# Side-chain swaps in a nanobody against a CRM domain-containing protein

The target is a CRM domain-containing protein from Verrucomicrobiota.

Target sequence: MTLSGKDRGKIKSVLKTRKVDLKLGKKGLSSNFLDEAKKVISVDKMIKVSLDADKRKRKEQTQAFAQTLGLSHISTVGRTASFCQVDEF

Starting nanobody, numbered sequentially along the chain: EVQLVESGGGLVEAGGSLRLSCVASGLTFFLMATAWFRQVPGQEREFVSHISAGGAITYYADSVKGRFTISRDNAKNAMYLQMNELKPDDTAVYYCAAVFGPTGGYSGPNNYEFWGQGTQVTVSS

Structure prediction before any mutation:
């Protein structure tokens, strides 16, 4: 299923008030980090993560995180990136 | 906006079964934790069951454990309550409720933002 612009706006608004679920450590997108992220996603279908201080690394991490876990990237504000899992139906 | 519509209520004899459905409008249902509550006139809404948006976590009131099963089908924007071994005490209006996670609690009506209009379940002795 593909998110409409209206639906993305609603999802962005919901994620705006969500607290950060996980913070990326020095090891980056480790298997442990990804496993913890999967647990959050399995419950809420959405996740907010704090990424690297470096803007270029954050962009790469955002893309890799979304691709690895099959997530839609919804927004990034500062160091935090928000994602949701849209199931194929 | 999000609208929830319950169905499947009716009259059934004690020991019987019913399956309630809650169908949601809008694509964002898959991001919401959902629950069933029930209410007898003159009483507060009573928690029945809860299922997380992803389906990974479920909770049941002690009075329905082993008899009721909550499930969801995000592809159909639907949540279900299978009610087996029904008792006269299960007679109530059943409400579907929803909220975006994370939830601070699951059993209080104040934990939920969106509500359906309810469906009557009547269990005769």
């Amino acid at each position: 299923m593909t998110l409409s612009g209206k639906d993305r706006g609603k999802i962005k608004s919901v994620l705006k008030t969500r607290k950060v679920d996980l913070k990326l450590g020095k090891k980056g997108l480790s298997s442990n980090f990804l496993d913890e992220a999967k647990k959050v996603i399995s419950v809420d279908k959405m996740i907010k993560v704090s990424l690297d201080a470096d803007k270029r690394k954050r962009k790469e991490q955002t893309q890799a995180f979304a691709q690895t876990l099959g997530l839609s990237h919804i927004s990034t504000v500062g160091r935090t990136a928000s994602f949701c899992q849209v199931d194929e139906f | 906006e999000v609208q929830l519509v319950e169905s499947g209520g009716g009259l059934v004899e004690a020991g019987g079964s019913l399956r309630l459905s809650c169908v949601a409008s809008g694509l964002t249902f898959f991001l919401m934790a959902t629950a069933w509550f029930r209410q007898v006139p003159g009483q507060e809404r009573e928690f029945v069951s809860h299922i997380s948006a992803g389906g990974a976590i479920t909770y049941y009131a002690d009075s329905v454990k082993g008899r009721f099963t909550i499930s969801r089908d995000n592809a159909k924007n639907a949540m279900y309550l299978q009610m087996n071994e029904l008792k006269p005490d299960d007679t109530a209006v059943y409400y579907c409720a929803a909220v975006f996670g994370p939830t601070g609690g699951y059993s209080g009506p104040n934990n939920y933002e969106f509500w359906g209009q309810g469906t009557q379940v009547t269990v005769s002795s």

All structures here are computer models, and the binding outcomes are predicted from them rather than measured.

## 1. G54R

What G54R does to predicted binding, relative to the starting design, is reduce it sharply. The binder's G54, in CDR2, makes a main-chain hydrogen bond with the backbone of target V43, and with arginine there the model finds no reliable way to dock. Glycine probably allows a close approach or a backbone shape that arginine cannot.

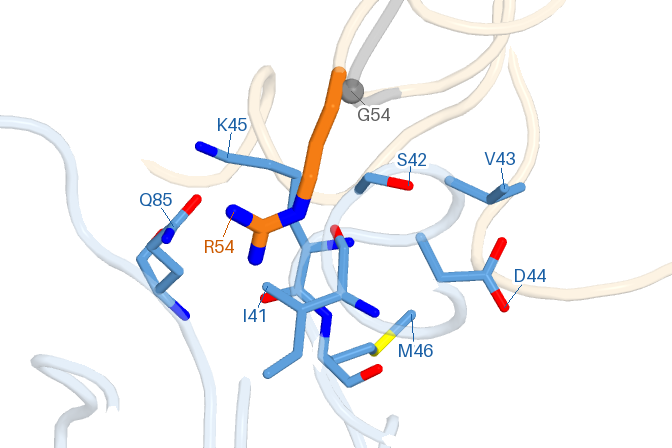
G54R overlaid on the earlier pose near target S42, V43 and D44, with the old side chain gray, the new one orange and the target blue. Only one of the repeated predictions is pictured each time, with dashes for its possible hydrogen bonds; the discussion ignores those that don't recur across predictions.

## 2. F30D+A56Q+G101R

The predicted affinity of F30D+A56Q+G101R trails far behind that of the running best, still the starting design. Binder F30 lies against target K45 and V86, A56 against target S42 and V43, and the backbone of G101 hydrogen-bonds to target R18. The mutant has no trustworthy pose. Losing the ring or putting a positive charge beside R18 could each hurt, but the swaps cannot be separated.

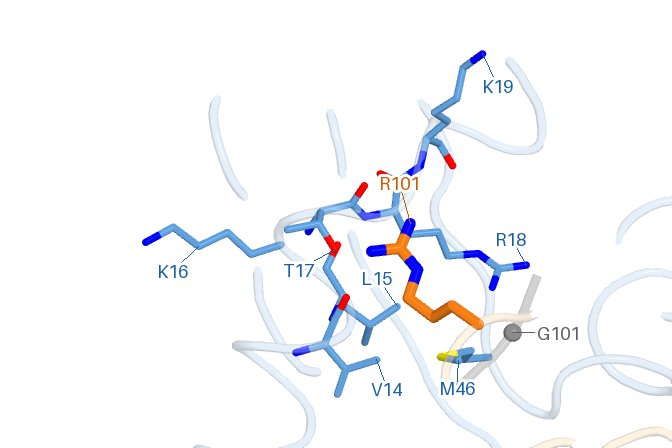
G101R overlaid on the earlier pose near target V14 and R18.

## 3. L27F+L31F+G54K

With L27F+L31F+G54K, the running best is expected to remain much the better binder. In CDR1, L27 touches target M1 and D7, and L31 touches target I11 and K45. Docking again becomes uncertain. Lysine at 54 resembles the arginine of mutant 1 and might be enough to explain this, so we learn little about the phenylalanines.

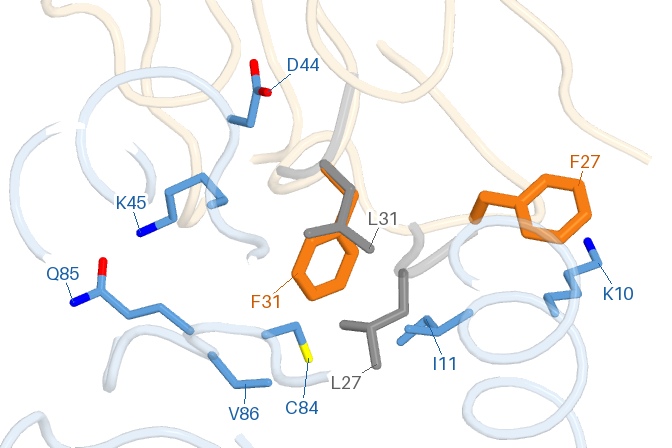
L31F and L27F overlaid on the earlier pose near target K10, I11 and K45.

## 4. A53Y

In this model, A53Y appears to leave the binder far worse at binding the target. The binder's A53 hydrogen-bonds to target V43, backbone to backbone, and rests against target D44. Tyrosine yields no dependable complex, and I suspect its ring is too bulky for a spot where the main chains meet.

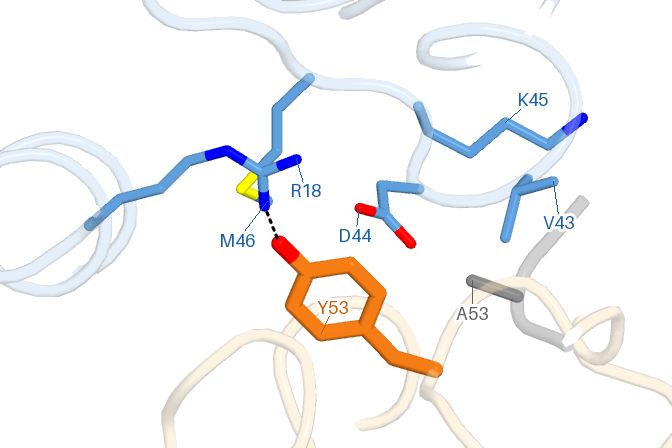
A53Y beside target V43, D44 and K45.

## 5. L31W+G101K

In the L31W+G101K mutant, predicted binding is much weaker than in the running best. With no convincing pose, I can only reason from the old one. Tryptophan may crowd target I11 and K45, while lysine brings a positive charge to the CDR3 position that bonds to target R18.

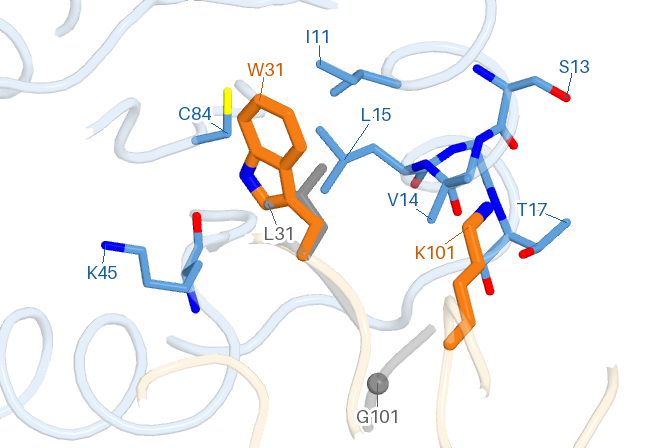
L31W and G101K overlaid on the earlier pose near target I11, V14 and K45.

## 6. A56V

What A56V does to predicted binding is improve it greatly, and this mutant becomes the running best. Valine touches the same target residues as alanine, S42 and V43, presumably covering them better with its branched, nonpolar side chain. CDR1 also gains contacts, F30 with target I11 and L31 with target M46, as though the whole binder sits more snugly.

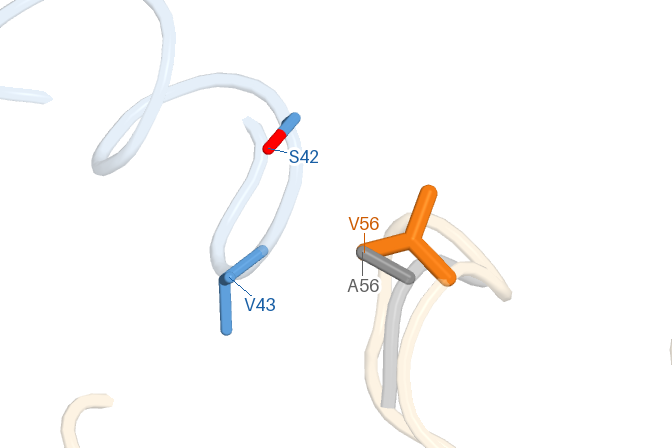
A56V beside target S42 and V43.

## 7. T28V+M32T+I57E

The predicted affinity of T28V+M32T+I57E exceeds that of the running best, so all three swaps carry forward. Binder T28 only grazes target K10 and I11 in the previous design, whereas valine settles against both. Trading a hydroxyl for a methyl should suit isoleucine and the hydrocarbon stem of lysine, though the credit cannot be assigned to one swap. Binder position 32 has no lasting target contact either way, E57 keeps the contact with target V43, and L27 lets go of target D7.

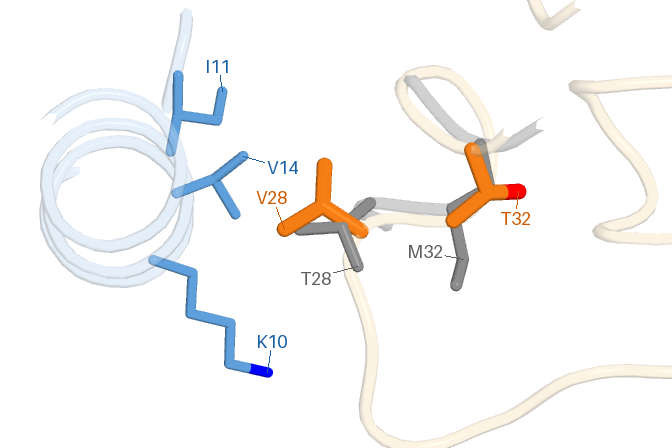
T28V and M32T, with target K10, I11 and V14.

## 8. F30Y+A53S+G101F

Against F30Y+A53S+G101F, the running best is expected to be the better binder by a wide margin. The model cannot place this mutant with any certainty. Hydroxyls arrive at binder 30, whose ring lies against target I11, K45 and V86, and at 53, next to target D44. A ring also replaces the glycine bonded to target R18. Any of these could be responsible.

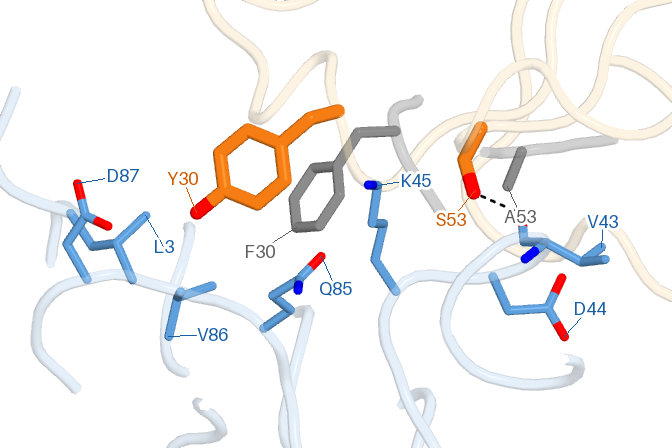
F30Y and A53S near target V43, D44, K45 and V86.

## 9. V56M+G101L+P102A

V56M+G101L+P102A appears, in the model, to leave the binder much worse off, without a credible pose. Methionine replaces the compact valine on target S42 and V43, and both CDR3 residues that meet target R18 change. G101 has now given way to charged, aromatic and aliphatic residues, always with poor results, but never on its own.

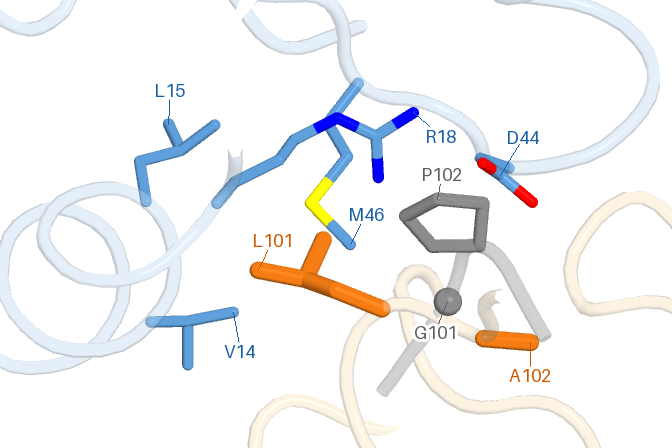
G101L and P102A overlaid on the earlier pose near target V14 and R18.

## 10. L31F+F100W

In the L31F+F100W mutant, the computed hold on the target is far weaker than in the running best. Both larger residues reach further: F31 adds target C84, and W100 adds target K10 to its contact with V14. Binder P102 also picks up target D44. But V28 leaves target K10 and I11 for D7, and F30 loses target I11. The added bulk seems to push CDR1 off its hydrophobic footing.

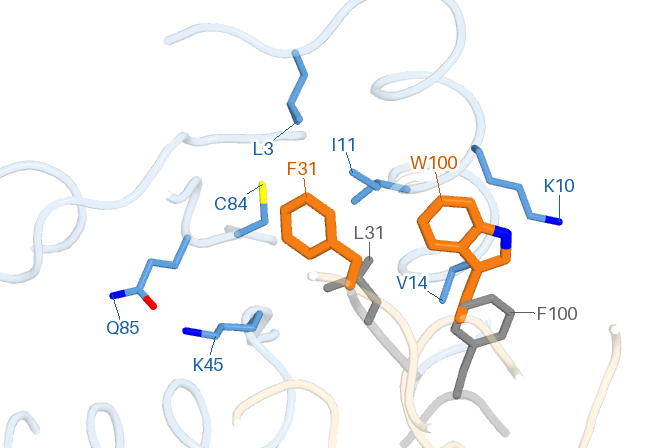
L31F and F100W near target K10, I11, V14 and C84.

## 11. F100Y+G104K

What F100Y+G104K does to predicted binding is improve it, making this the running best. Binder Y100 lies against target V14 just as phenylalanine does, and position 104 makes no persistent contact before or after. The contacts do not explain the gain, nor which swap supplies it.

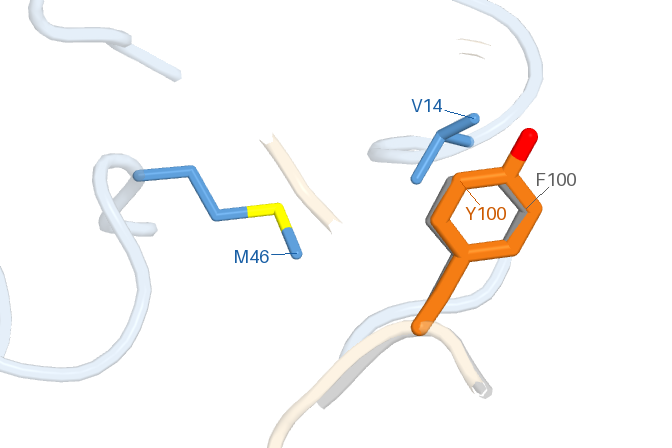
F100Y near target V14 and M46.

## 12. L31N

The predicted affinity conferred by L31N falls well short of the running best. Binder L31 nestles among target I11, V14, K45 and M46. Asparagine keeps I11 and M46, loses V14, and hydrogen-bonds to the backbones of target K45 and Q85. Meanwhile binder V28 adds target D7, and F30 adds Q85 and D87. The new bonds probably cannot repay the cost of putting an amide into a greasy site.

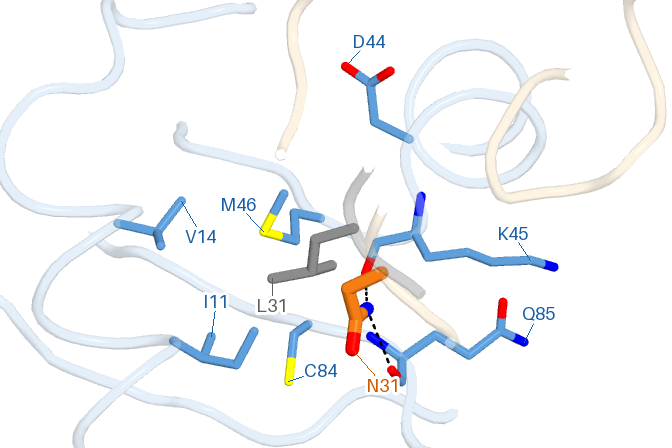
L31N among target I11, V14, K45, M46 and Q85.

## 13. G54P+V56A

If G54P+V56A goes ahead, the running best is predicted to bind far better, and the mutant finds no stable placement. Proline restricts the backbone and has no amide hydrogen, a likely problem where the binder's main chain bonds to target V43. V56A also undoes the helpful swap of mutant 6.

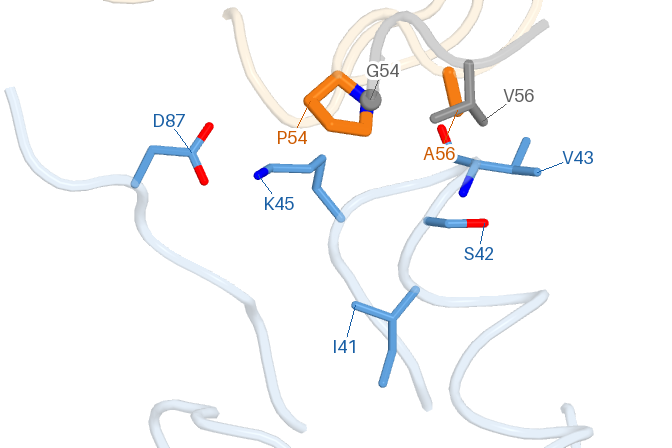
G54P and V56A overlaid on the earlier pose near target S42 and V43.

## 14. F30Y+Y100I

In this model, F30Y+Y100I leaves the binder considerably worse at binding. Y30 gives up target I11 and K45, keeps V86, and meets D87, hydrogen-bonding to the Q85 and D87 backbones. I100 touches target K10 as well as V14. Binder L31 gains target C84 and S52 bonds to the V43 backbone, but V28 slips from target K10 and I11 to D7, and V56 loses target S42. As in mutant 12, extra hydrogen bonds seem a poor exchange for nonpolar contact.

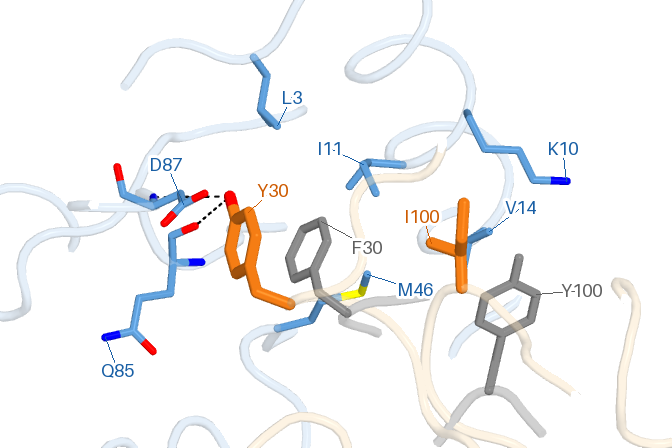
F30Y and Y100I near target I11, V14, Q85 and D87.

## 15. V28L+G54N+P102S

With V28L+G54N+P102S, modelled binding is much weaker than in the running best, and the pose is unreliable. The swaps lengthen the side chain on target K10 and I11, replace the glycine at target V43, and remove the proline ring from target R18. Given mutant 1, I suspect position 54, but cannot isolate it.

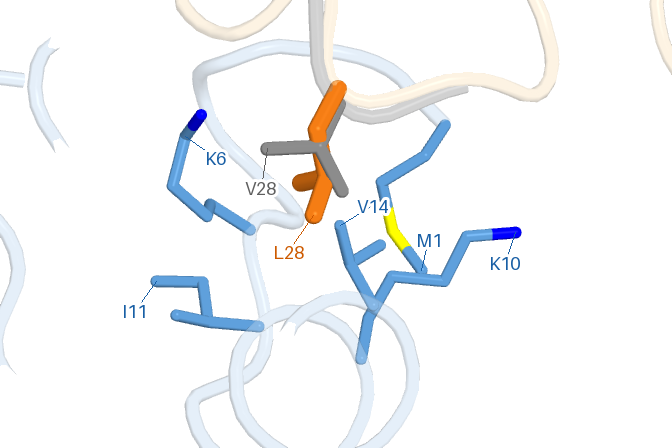
V28L near target K10 and I11.

## 16. S52L+E57I

What S52L+E57I does to predicted binding is cut it substantially. Binder L52 still touches target V43, but I57 only brushes it, and V56 loses both target S42 and V43. Isoleucine at 57 was compatible with those valine contacts in mutant 6, so the likelier cause is leucine propping CDR2 away from the surface.

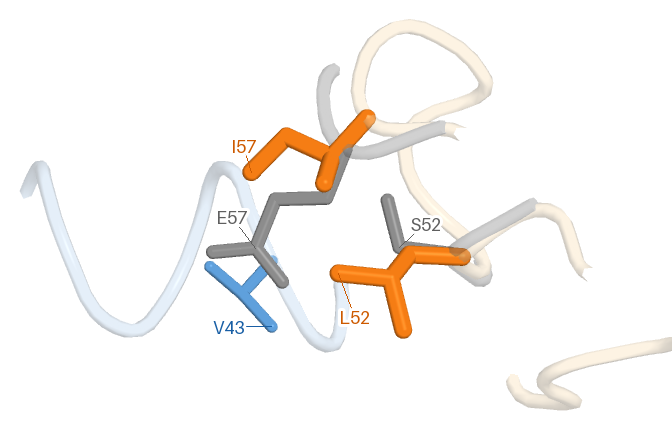
S52L and E57I beside target V43.

## 17. Y100W

The predicted affinity of Y100W lies far below that of the running best. Tryptophan still rests on target V14, and the only other change is that binder V28 gains target D7, so the contacts hardly account for the loss. That D7 contact also appears in mutants 10, 12 and 14, and may signal a shifted CDR1.

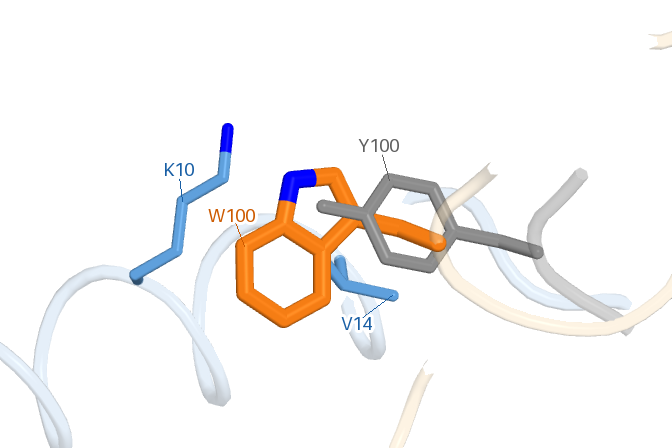
Y100W near target K10 and V14.

## 18. G54T+E57D+Y100L

Against G54T+E57D+Y100L, the running best is expected to stay far ahead. The mutant replaces the glycine at target V43, shortens the neighboring acidic side chain and removes the ring from target V14. Like every mutant altered at binder position 54, it has no well-defined pose.

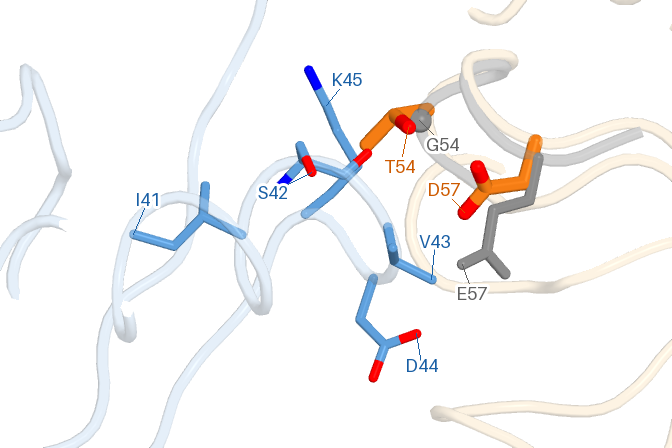
G54T and E57D overlaid on the earlier pose near target S42, V43 and D44.

## The overall best design

Mutant 11 is the best overall, carrying T28V+M32T+A56V+I57E+F100Y+G104K. It is predicted to bind far better than the starting nanobody, and its interface is modelled with confidence.

Final sequence: EVQLVESGGGLVEAGGSLRLSCVASGLVFFLTATAWFRQVPGQEREFVSHISAGGVETYYADSVKGRFTISRDNAKNAMYLQMNELKPDDTAVYYCAAVYGPTKGYSGPNNYEFWGQGTQVTVSS

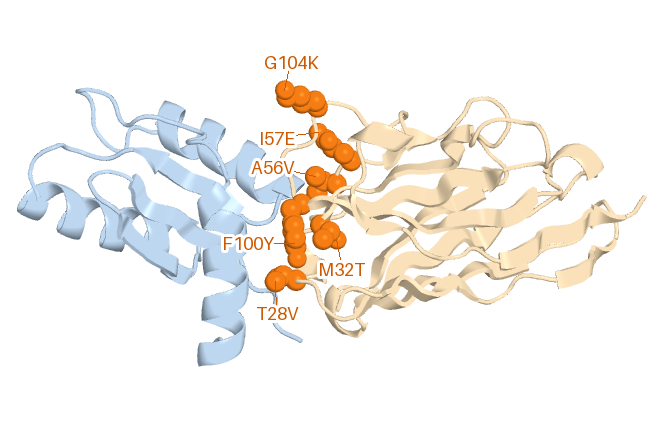
The final complex, with the target pale blue, the binder pale orange and side chains that differ from the start as orange spheres.

## What this target wants from a binder

The predictions favor a compact CDR2 around target V43: A53 and G54 for the main-chain hydrogen bonds, a small S52, and valine at 56 against target S42 and V43. A56V is the only gain traceable to a single swap.

In CDR1 they favor moderately sized nonpolar residues: V28 on target K10 and I11, F30 on I11, K45 and V86, and L31 among I11, V14, K45 and M46. In CDR3 they favor a single aromatic ring at 100 on target V14, with G101 and P102 kept beside target R18, although those two were only changed alongside other swaps.

The models argue against replacing G54, adding bulk at 53, placing tryptophan at 100, or making 31 polar. More tentatively, they disfavor larger residues at 31 and 52 and a hydroxyl on F30. New contacts and hydrogen bonds do not raise predicted affinity here when they come at the expense of the close nonpolar fit.